# Designing a minibinder for a manganese transport regulator

The target is the manganese transport regulator from Carnobacteriaceae.

Target sequence: MTPSKEDYLKTIVSLGGATKVVNNKQLVAAMNVSAASVTDMNTKLLKEGLITHTPYRGVQVTEKGLRLANQVIRKHRIWEVFLLEKLGYDWKEVHADADRLEHASSDLLIERLNQFLGEPEFDPHGGRIPAKDGTTESYDYPQLNDLSAGDSFVVKEVEDDPDFLDYITVKGIKLEQKYTLLAKEAYEGSLALQNADGKTFMLSYKAAFKVFVEKADTE

Starting binder: MEAPREIAKIIFELVKERGDKARFSREELKRFFSAVFGRDMDEEDLEELVRDDPELRDYFLRNQ

A model of the two together, with the target as the first chain:
């Protein structure tokens, strides 16, 4: 199936393209399509006012493009909740089948499904589900790597990447759980963490960029 | 093709693939499809959704 205009917009937003520039290499890799296909779609999206282009840097969504992308993201995230809660999916497994179901879904079906699920606010990864009109609250949780030794935190969101999700699952990282950052290892930047039970474990430097947190009281 | 019918076929396929991991009872399936089709669904309605797929039809009957 050839990726749609909406699939491109969703991907640009997922790569941070609401606030920063996304280059063609990132889109080629994320969508597994040719560079020519990305260039052709960017031309269409630019003409429709859905993206802006910064020469030699890449693309960003416009406010119009963001609203359209968020309408698609809403369908995707509502299906992810269904797959997790009703069909026993693991949080690394939901993406592909959510995409498939999203493509088959009318707006009316999605609103009925949303009601059936009790109007969830968040997807399985802690991502906020956009409103029906494509608006969403922007809430900037810092990366775990931005914290200092001694800080306590709650995990609010994690990146949806299967290998990363497996890694943090083995480490015992869960959404809405509290941890303490004990130390940052000087040589490779690994983090020593402690869970609420006092158990300590090491988290890789790379993973600390993909865990998004809310700083909490040390008590 | 009607969007809810296509969704129903996908959902039945996923339930079949998940086996015991799909914690979605027959009553919950009726509630789910009633919600997404916007009307009460009975057993005949559910059977009609899978009529063209013998494997799904057999799976649906086995999980009564």
């Amino acid at each position: 199936m050839t990726p749609s205009k909406e699939d491109y917009l969703k991907t640009i937003v997922s790569l941070g393209g609401a606030t920063k520039v996304v280059n063609n290499k990132q889109l080629v890799a994320a969508m597994n399509v040719s560079a020519a296909s990305v260039t052709d779609m960017n031309t269409k999206l630019l003409k429709e006012g859905l993206i802006t282009h910064t020469p030699y840097r890449g693309v960003q969504v416009t406010e119009k493009g963001l609203r359209l992308a968020n309408q698609v993201i809403r369908k995707h995230r509502i299906w992810e909740v269904f797959l997790l809660e009703k069909l026993g999916y693991d949080w690394k497994e939901v993406h592909a089948d959510a995409d498939r179901l999203e493509h088959a879904s009318s707006d009316l079906l999605i609103e009925r499904l949303n009601q059936f699920l009790g109007e969830p606010e968040f997807d399985p990864h802690g991502g906020r589900i956009p409103a029906k009109d494509g608006t969403t609250e922007s809430y900037d949780y810092p990366q775990l790597n931005d914290l200092s030794a001694g800080d306590s935190f709650v995990v609010k969101e994690v990146e949806d990447d299967p290998d990363f999700l497996d890694y943090i699952t083995v480490k015992g990282i869960k959404l809405e759980q509290k941890y303490t950052l004990l130390a940052k290892e000087a040589y490779e930047g690994s983090l020593a963490l402690q869970n609420a039970d006092g158990k300590t474990f090491m988290l890789s430097y790379k993973a600390a960029f993909k865990v998004f947190v809310e700083k909490a009281d040390t008590e | 093709m009607e969007a809810p019918r296509e969704i129903a076929k996908i959902i039945f396929e996923l339930v079949k693939e998940r086996g015991d991991k799909a914690r979605f009872s027959r009553e919950e399936l009726k509630r789910f499809f009633s919600a997404v089709f916007g009307r009460d669904m009975d057993e005949e309605d559910l059977e009609e959704l899978v009529r063209d797929d013998p494997e799904l039809r057999d799976y649906f009957l086995r999980n009564q």

Every structure and every effect on binding here is a computational prediction, not a measurement.

## The binder's first helix

Problem: Binder I7 rests against target W79, L101, A104 and L109, and binder I11 against target W79, F82 and L101. True or false: I7V with I11E strengthens predicted binding.

Solution: False; predicted binding is far weaker, so the starting design remains the reference, our best so far. No reliable bound arrangement emerges. Burying glutamate's charge among hydrophobic side chains is a likely cause.

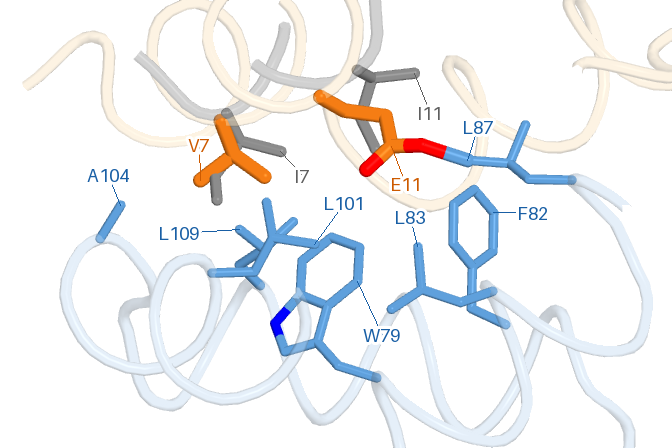
I7V and I11E near target W79, F82 and L101, with old side chains gray, new ones orange and target residues blue. Here and below, any dashes link polar atoms that lie close in one sampled model; only those that persist from model to model count as bonds in the text.

Problem: Binder I10 contacts target R100 and L101, beside binder I11's hydrophobic patch. Binder R23 and R31 graze target K86 and F116, respectively. Does a design with I10V, I11L, R23N and R31K at least match the reference?

Solution: No, it is predicted to fall far short, and it cannot be placed confidently. Perhaps the patch needs isoleucine's shape as well as its hydrophobicity, though no replacement is tested alone.

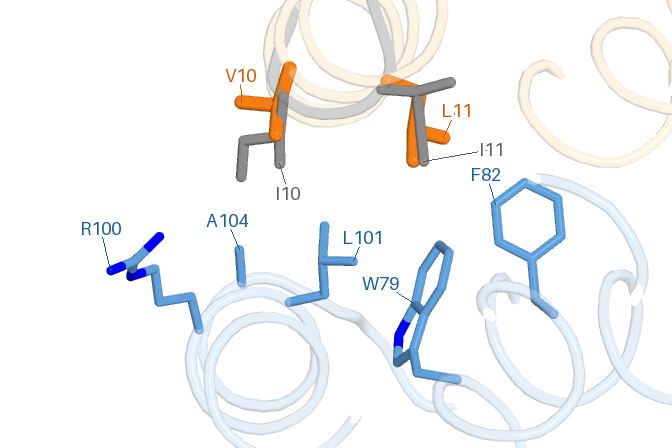
I11L and I10V near target W79, F82, R100 and L101.

Problem: Binder E13 forms a salt bridge with target R100, binder K21 brushes target L87 and G88, and binder D20 and E44 make no lasting contact. Rate E13D, D20I, K21V and E44D together: helps, hurts, or neutral?

Solution: Hurts, by prediction. Binder I20 gains target L87, but binder D13, V21 and D44 hold nothing, and several first-helix contacts disappear. Aspartate may be too short to reach target R100, although binder E17 takes over that bridge.

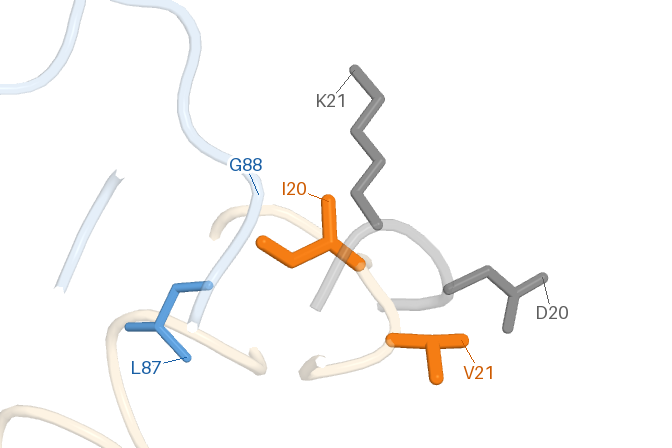
D20I and K21V near target L87 and G88.

Problem: Binder I7 and I10 share target L101, and binder L14 meets target L87 and D97. Binder R18 hydrogen-bonds to the target backbone at L87 and G88, leans on target Y89 and pairs with target E93. True or false: I7L, I10R, L14F and R18D improve modelled binding.

Solution: False; modelled binding gets much weaker, with no dependable complex. Binder D18 could repel target E93, and the larger side chains could crowd the helix face.

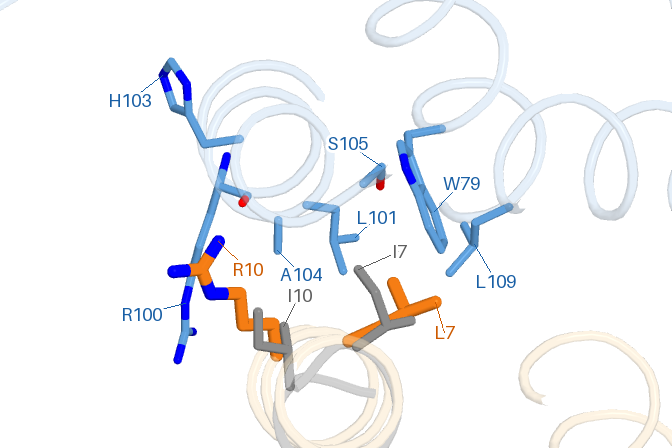
I7L and I10R, laid onto the earlier design's pose, near target W79, R100 and L101.

## The binder's loop and its flanking helices

Problem: Binder E6 touches target A104, and binder I10 target R100 and L101. Binder K21 skims target L87 and G88, while binder F37's backbone hydrogen-bonds to target R112. Is a design with E6Q, I10K, K21R and F37Y at least as good as the reference?

Solution: No, its predicted binding is far poorer. Binder R21 gains a backbone bond with target G88, but binder Q6 disengages, Y37 only grazes target R112, and binder K10 keeps just target L101. Lysine's charge may disturb target R100, which loses its bridge to binder E13.

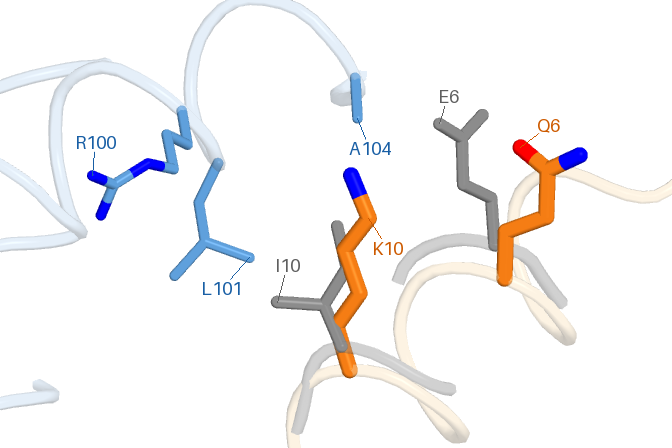
I10K and E6Q near target R100, L101 and A104.

Problem: Binder I7 occupies the patch around target W79, and binder R18 holds target L87, G88, Y89 and E93. In the loop, binder K21 brushes target L87 and G88, and binder F24 covers target F82, K86 and L87. Do I7V, R18Q, K21R and F24M help, hurt, or change nothing?

Solution: They help predicted binding, and this design becomes the reference. Binder V7 gives up only target L101, and binder M24 keeps its predecessor's partners. Binder Q18 retains target L87 and Y89, while binder R21 takes over the target's G88 backbone and E93 salt bridge. Sharing that work may explain the gain, though no replacement is isolated. Valine's acceptance here also points to I11E as the first design's trouble.

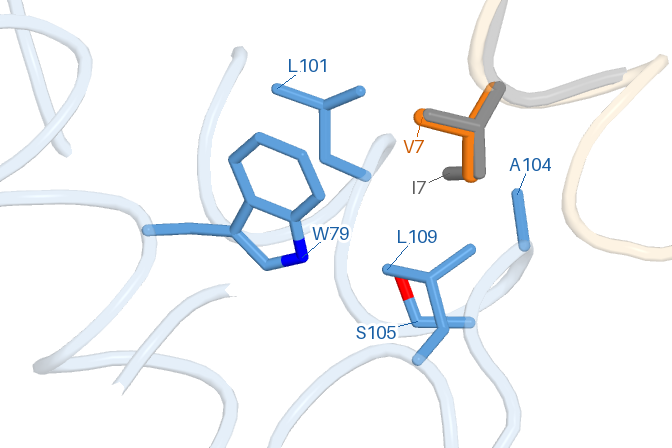
I7V near target W79, L101, A104 and L109.

Problem: Binder E13 pairs with target R100, binder Q18 and R21 hold target L87, G88, Y89 and E93, and binder R23 bonds backbone to backbone with target K86. True or false: E13D, Q18N, R21E and R23L tighten predicted binding.

Solution: False; it is expected to weaken sharply. Binder L23 lies against target K86, L87 and G88, but binder D13 and E21 lose their partners, and N18 scarcely reaches target Y89. Shorter reach and a like charge near target E93 probably both contribute.

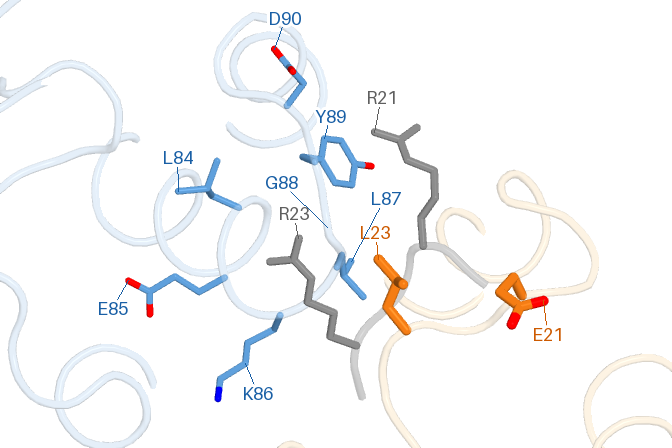
R23L and R21E near target K86, L87 and G88.

## The binder's second helix and the shared hydrophobic patch

Problem: Binder F32 presses on target W79, F82, L113 and F116. Binder V36 touches target L109 and bonds through its backbone to target R112. With the reference as the bar, does F32L plus V36I clear it?

Solution: Yes, it is predicted to surpass it and becomes the new reference. Binder L32 keeps only target F82 and F116, while binder I36 has unchanged partners. Elsewhere, target L101 loses binder I11, and target F82 loses binder M24. These contacts do not explain the gain; redistributed bulk might seat the helix better.

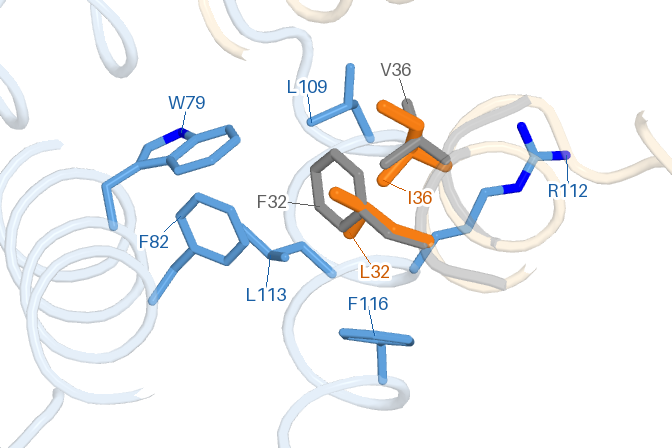
F32L and V36I near target F82, L109, R112 and F116.

Problem: Binder E6 rests on target A104, and binder L32 on target F82 and F116. Rate E6D with L32I: helps, hurts, or neutral?

Solution: Neutral in the prediction, so the reference stays. Binder I32 keeps both aromatic partners, while D6 loses contact. The touch on target A104 from this position seems dispensable.

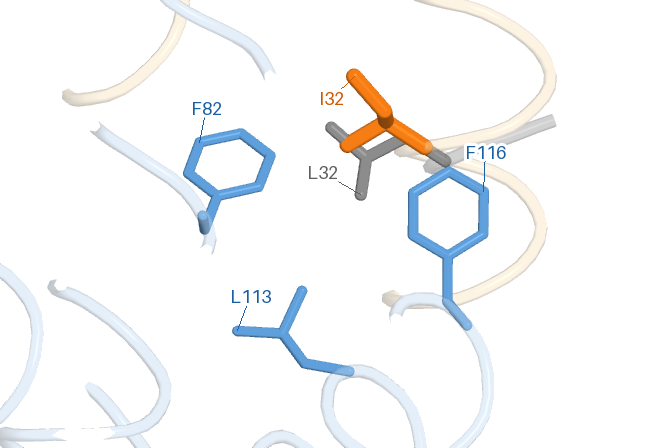
L32I near target F82, L113 and F116.

Problem: Binder V15 meets target L87, and binder A35 meets target F116. True or false: V15I with A35I strengthens computed binding.

Solution: False; computed binding gets weaker. Binder I35 adds target R112, but binder I15 only skims target L87. Binder I36 loses its backbone bond, and I11 loses target F82. The extra bulk may nudge the helices out of position.

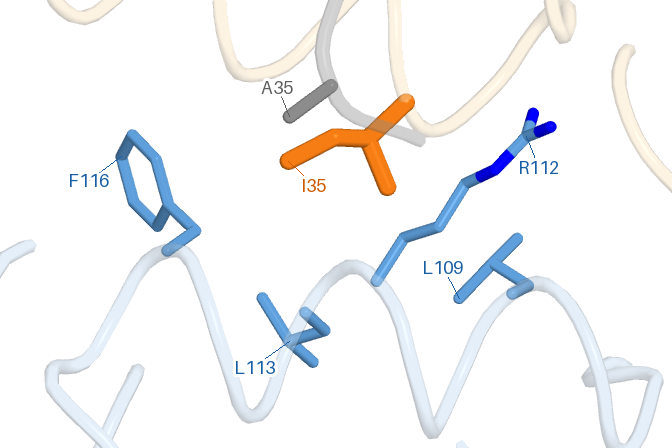
A35I near target R112 and F116.

Problem: Binder E6 touches target A104, and binder I11 target W79 and F82. Binder R21 holds target G88 and E93, and binder R23 bonds to the target backbone at E85 and K86. Can a design with E6I, I11V, R21Q and R23E equal the reference?

Solution: No, it falls far below in predicted binding, with no trustworthy placement. Valine may underfill the aromatic patch, and the loop loses positive charge beside acidic target residues.

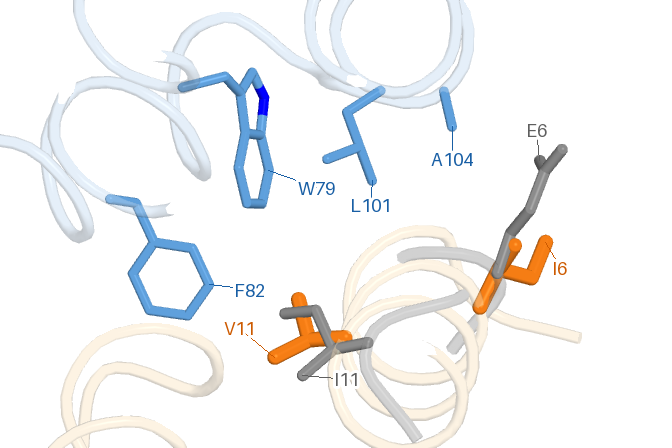
I11V and E6I near target W79, F82 and A104.

## The rim and the core

Problem: Binder R31 grazes target F116, and binder N63 has no stable partner on the target. Are R31E and N63L helpful, harmful, or neutral?

Solution: Neutral; predicted binding is essentially unchanged, and neither is kept. Binder E31 still grazes target F116 and binder L63 stays free, suggesting peripheral roles. Binder P4 loses target L109, and binder L14 loses target L87, without evident cost.

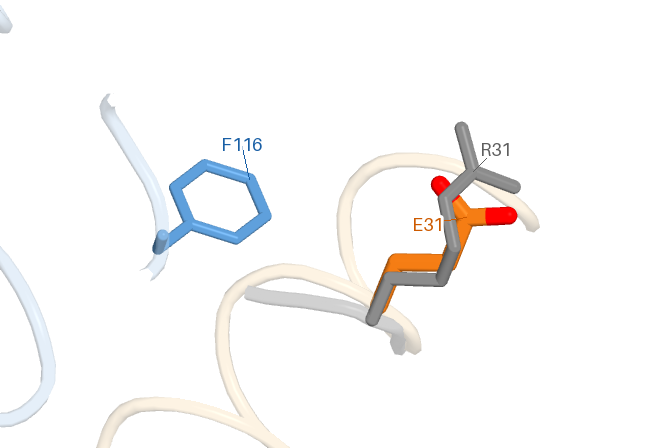
R31E near target F116.

Problem: Binder A3 brushes target A104 and L109, and binder G38 brushes target R112. Binder E6 sits on target A104, and binder I11 on target W79 and F82. True or false: A3Q, E6F, I11V and G38Y improve predicted binding.

Solution: False; predicted binding drops steeply. Binder Q3 hydrogen-bonds to target A104 and S106, binder F6 keeps target A104, and binder Y38 reaches target L108 and R112. Yet binder V11 loses target F82, and binder Q18 loses its bond to target L87. Added rim contacts apparently cannot offset a loosened core.

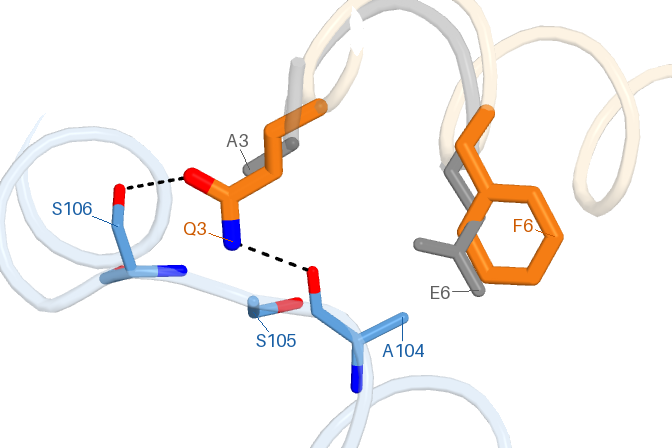
A3Q and E6F near target A104, S105 and S106.

Problem: Binder L14 lies against target L87 and D97, and binder R23 bonds to the target backbone at E85 and K86. Does L14F with R23E meet the reference's standard?

Solution: No, it is predicted to miss by a wide margin. Binder F14 adds target L83 and L101, but binder E23 loses target E85, and binder Q18 loses its bond to target L87. The ring may wedge the surfaces apart, or glutamate may suit the acidic neighborhood poorly.

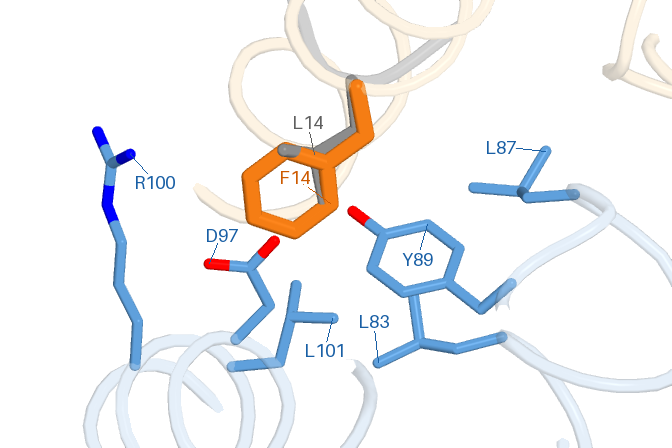
L14F near target L83, L87, D97 and L101.

Problem: Binder E6 touches target A104, binder E13 pairs with target R100, binder R23 holds target E85 and K86, and binder L32 meets target F82 and F116. Rate E6A, E13Q, R23Q and L32M: helps, hurts, or neutral?

Solution: Hurts, as modelled. Binder M32 keeps both partners, but A6 and Q13 disengage, and Q23 only brushes target K86. The lost salt bridge and loop hydrogen bonds are the likeliest causes.

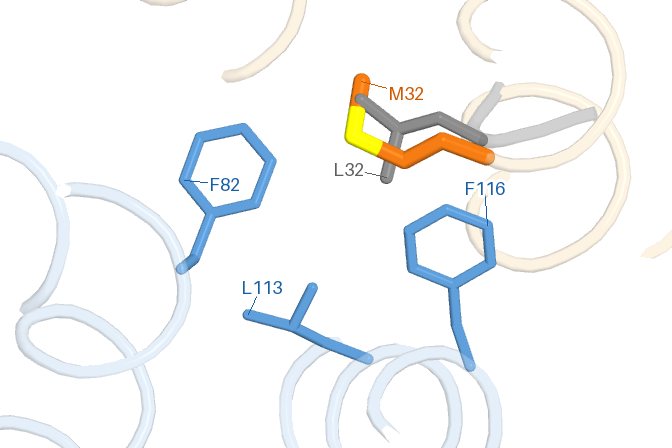
L32M near target F82, L113 and F116.

## The whole interface

The best design overall carries I7V, R18Q, K21R, F24M, F32L and V36I. Its interface is modelled confidently, and its predicted binding is far better than the starting design's.

Final binder: MEAPREVAKIIFELVKEQGDRARMSREELKRLFSAIFGRDMDEEDLEELVRDDPELRDYFLRNQ

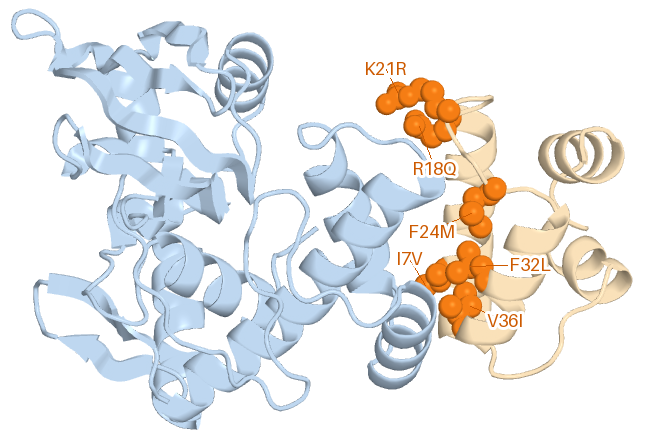
The final complex, with the target pale blue, the binder pale orange and side chains that differ from the start as orange spheres.

What does this target want? The predictions favor moderately sized aliphatic side chains at binder positions 7, 10, 11 and 14, covering target W79, F82, L87, L101 and L109. Isoleucine looks safest at 11, since every design replacing it fares far worse, though always alongside other replacements. On the binder's second helix, they favor leucine or isoleucine at 32, a small residue at 35 and isoleucine at 36.

Around that core, they favor polar reach: binder E13 for target R100, and binder Q18, R21 and R23 for the target backbone from E85 to G88, with binder R21 also pairing with target E93. They disfavor designs that put charge at binder 10 or 11, acids at 18, 21 or 23, or extra bulk at 14, 15 or 35, even when new contacts appear.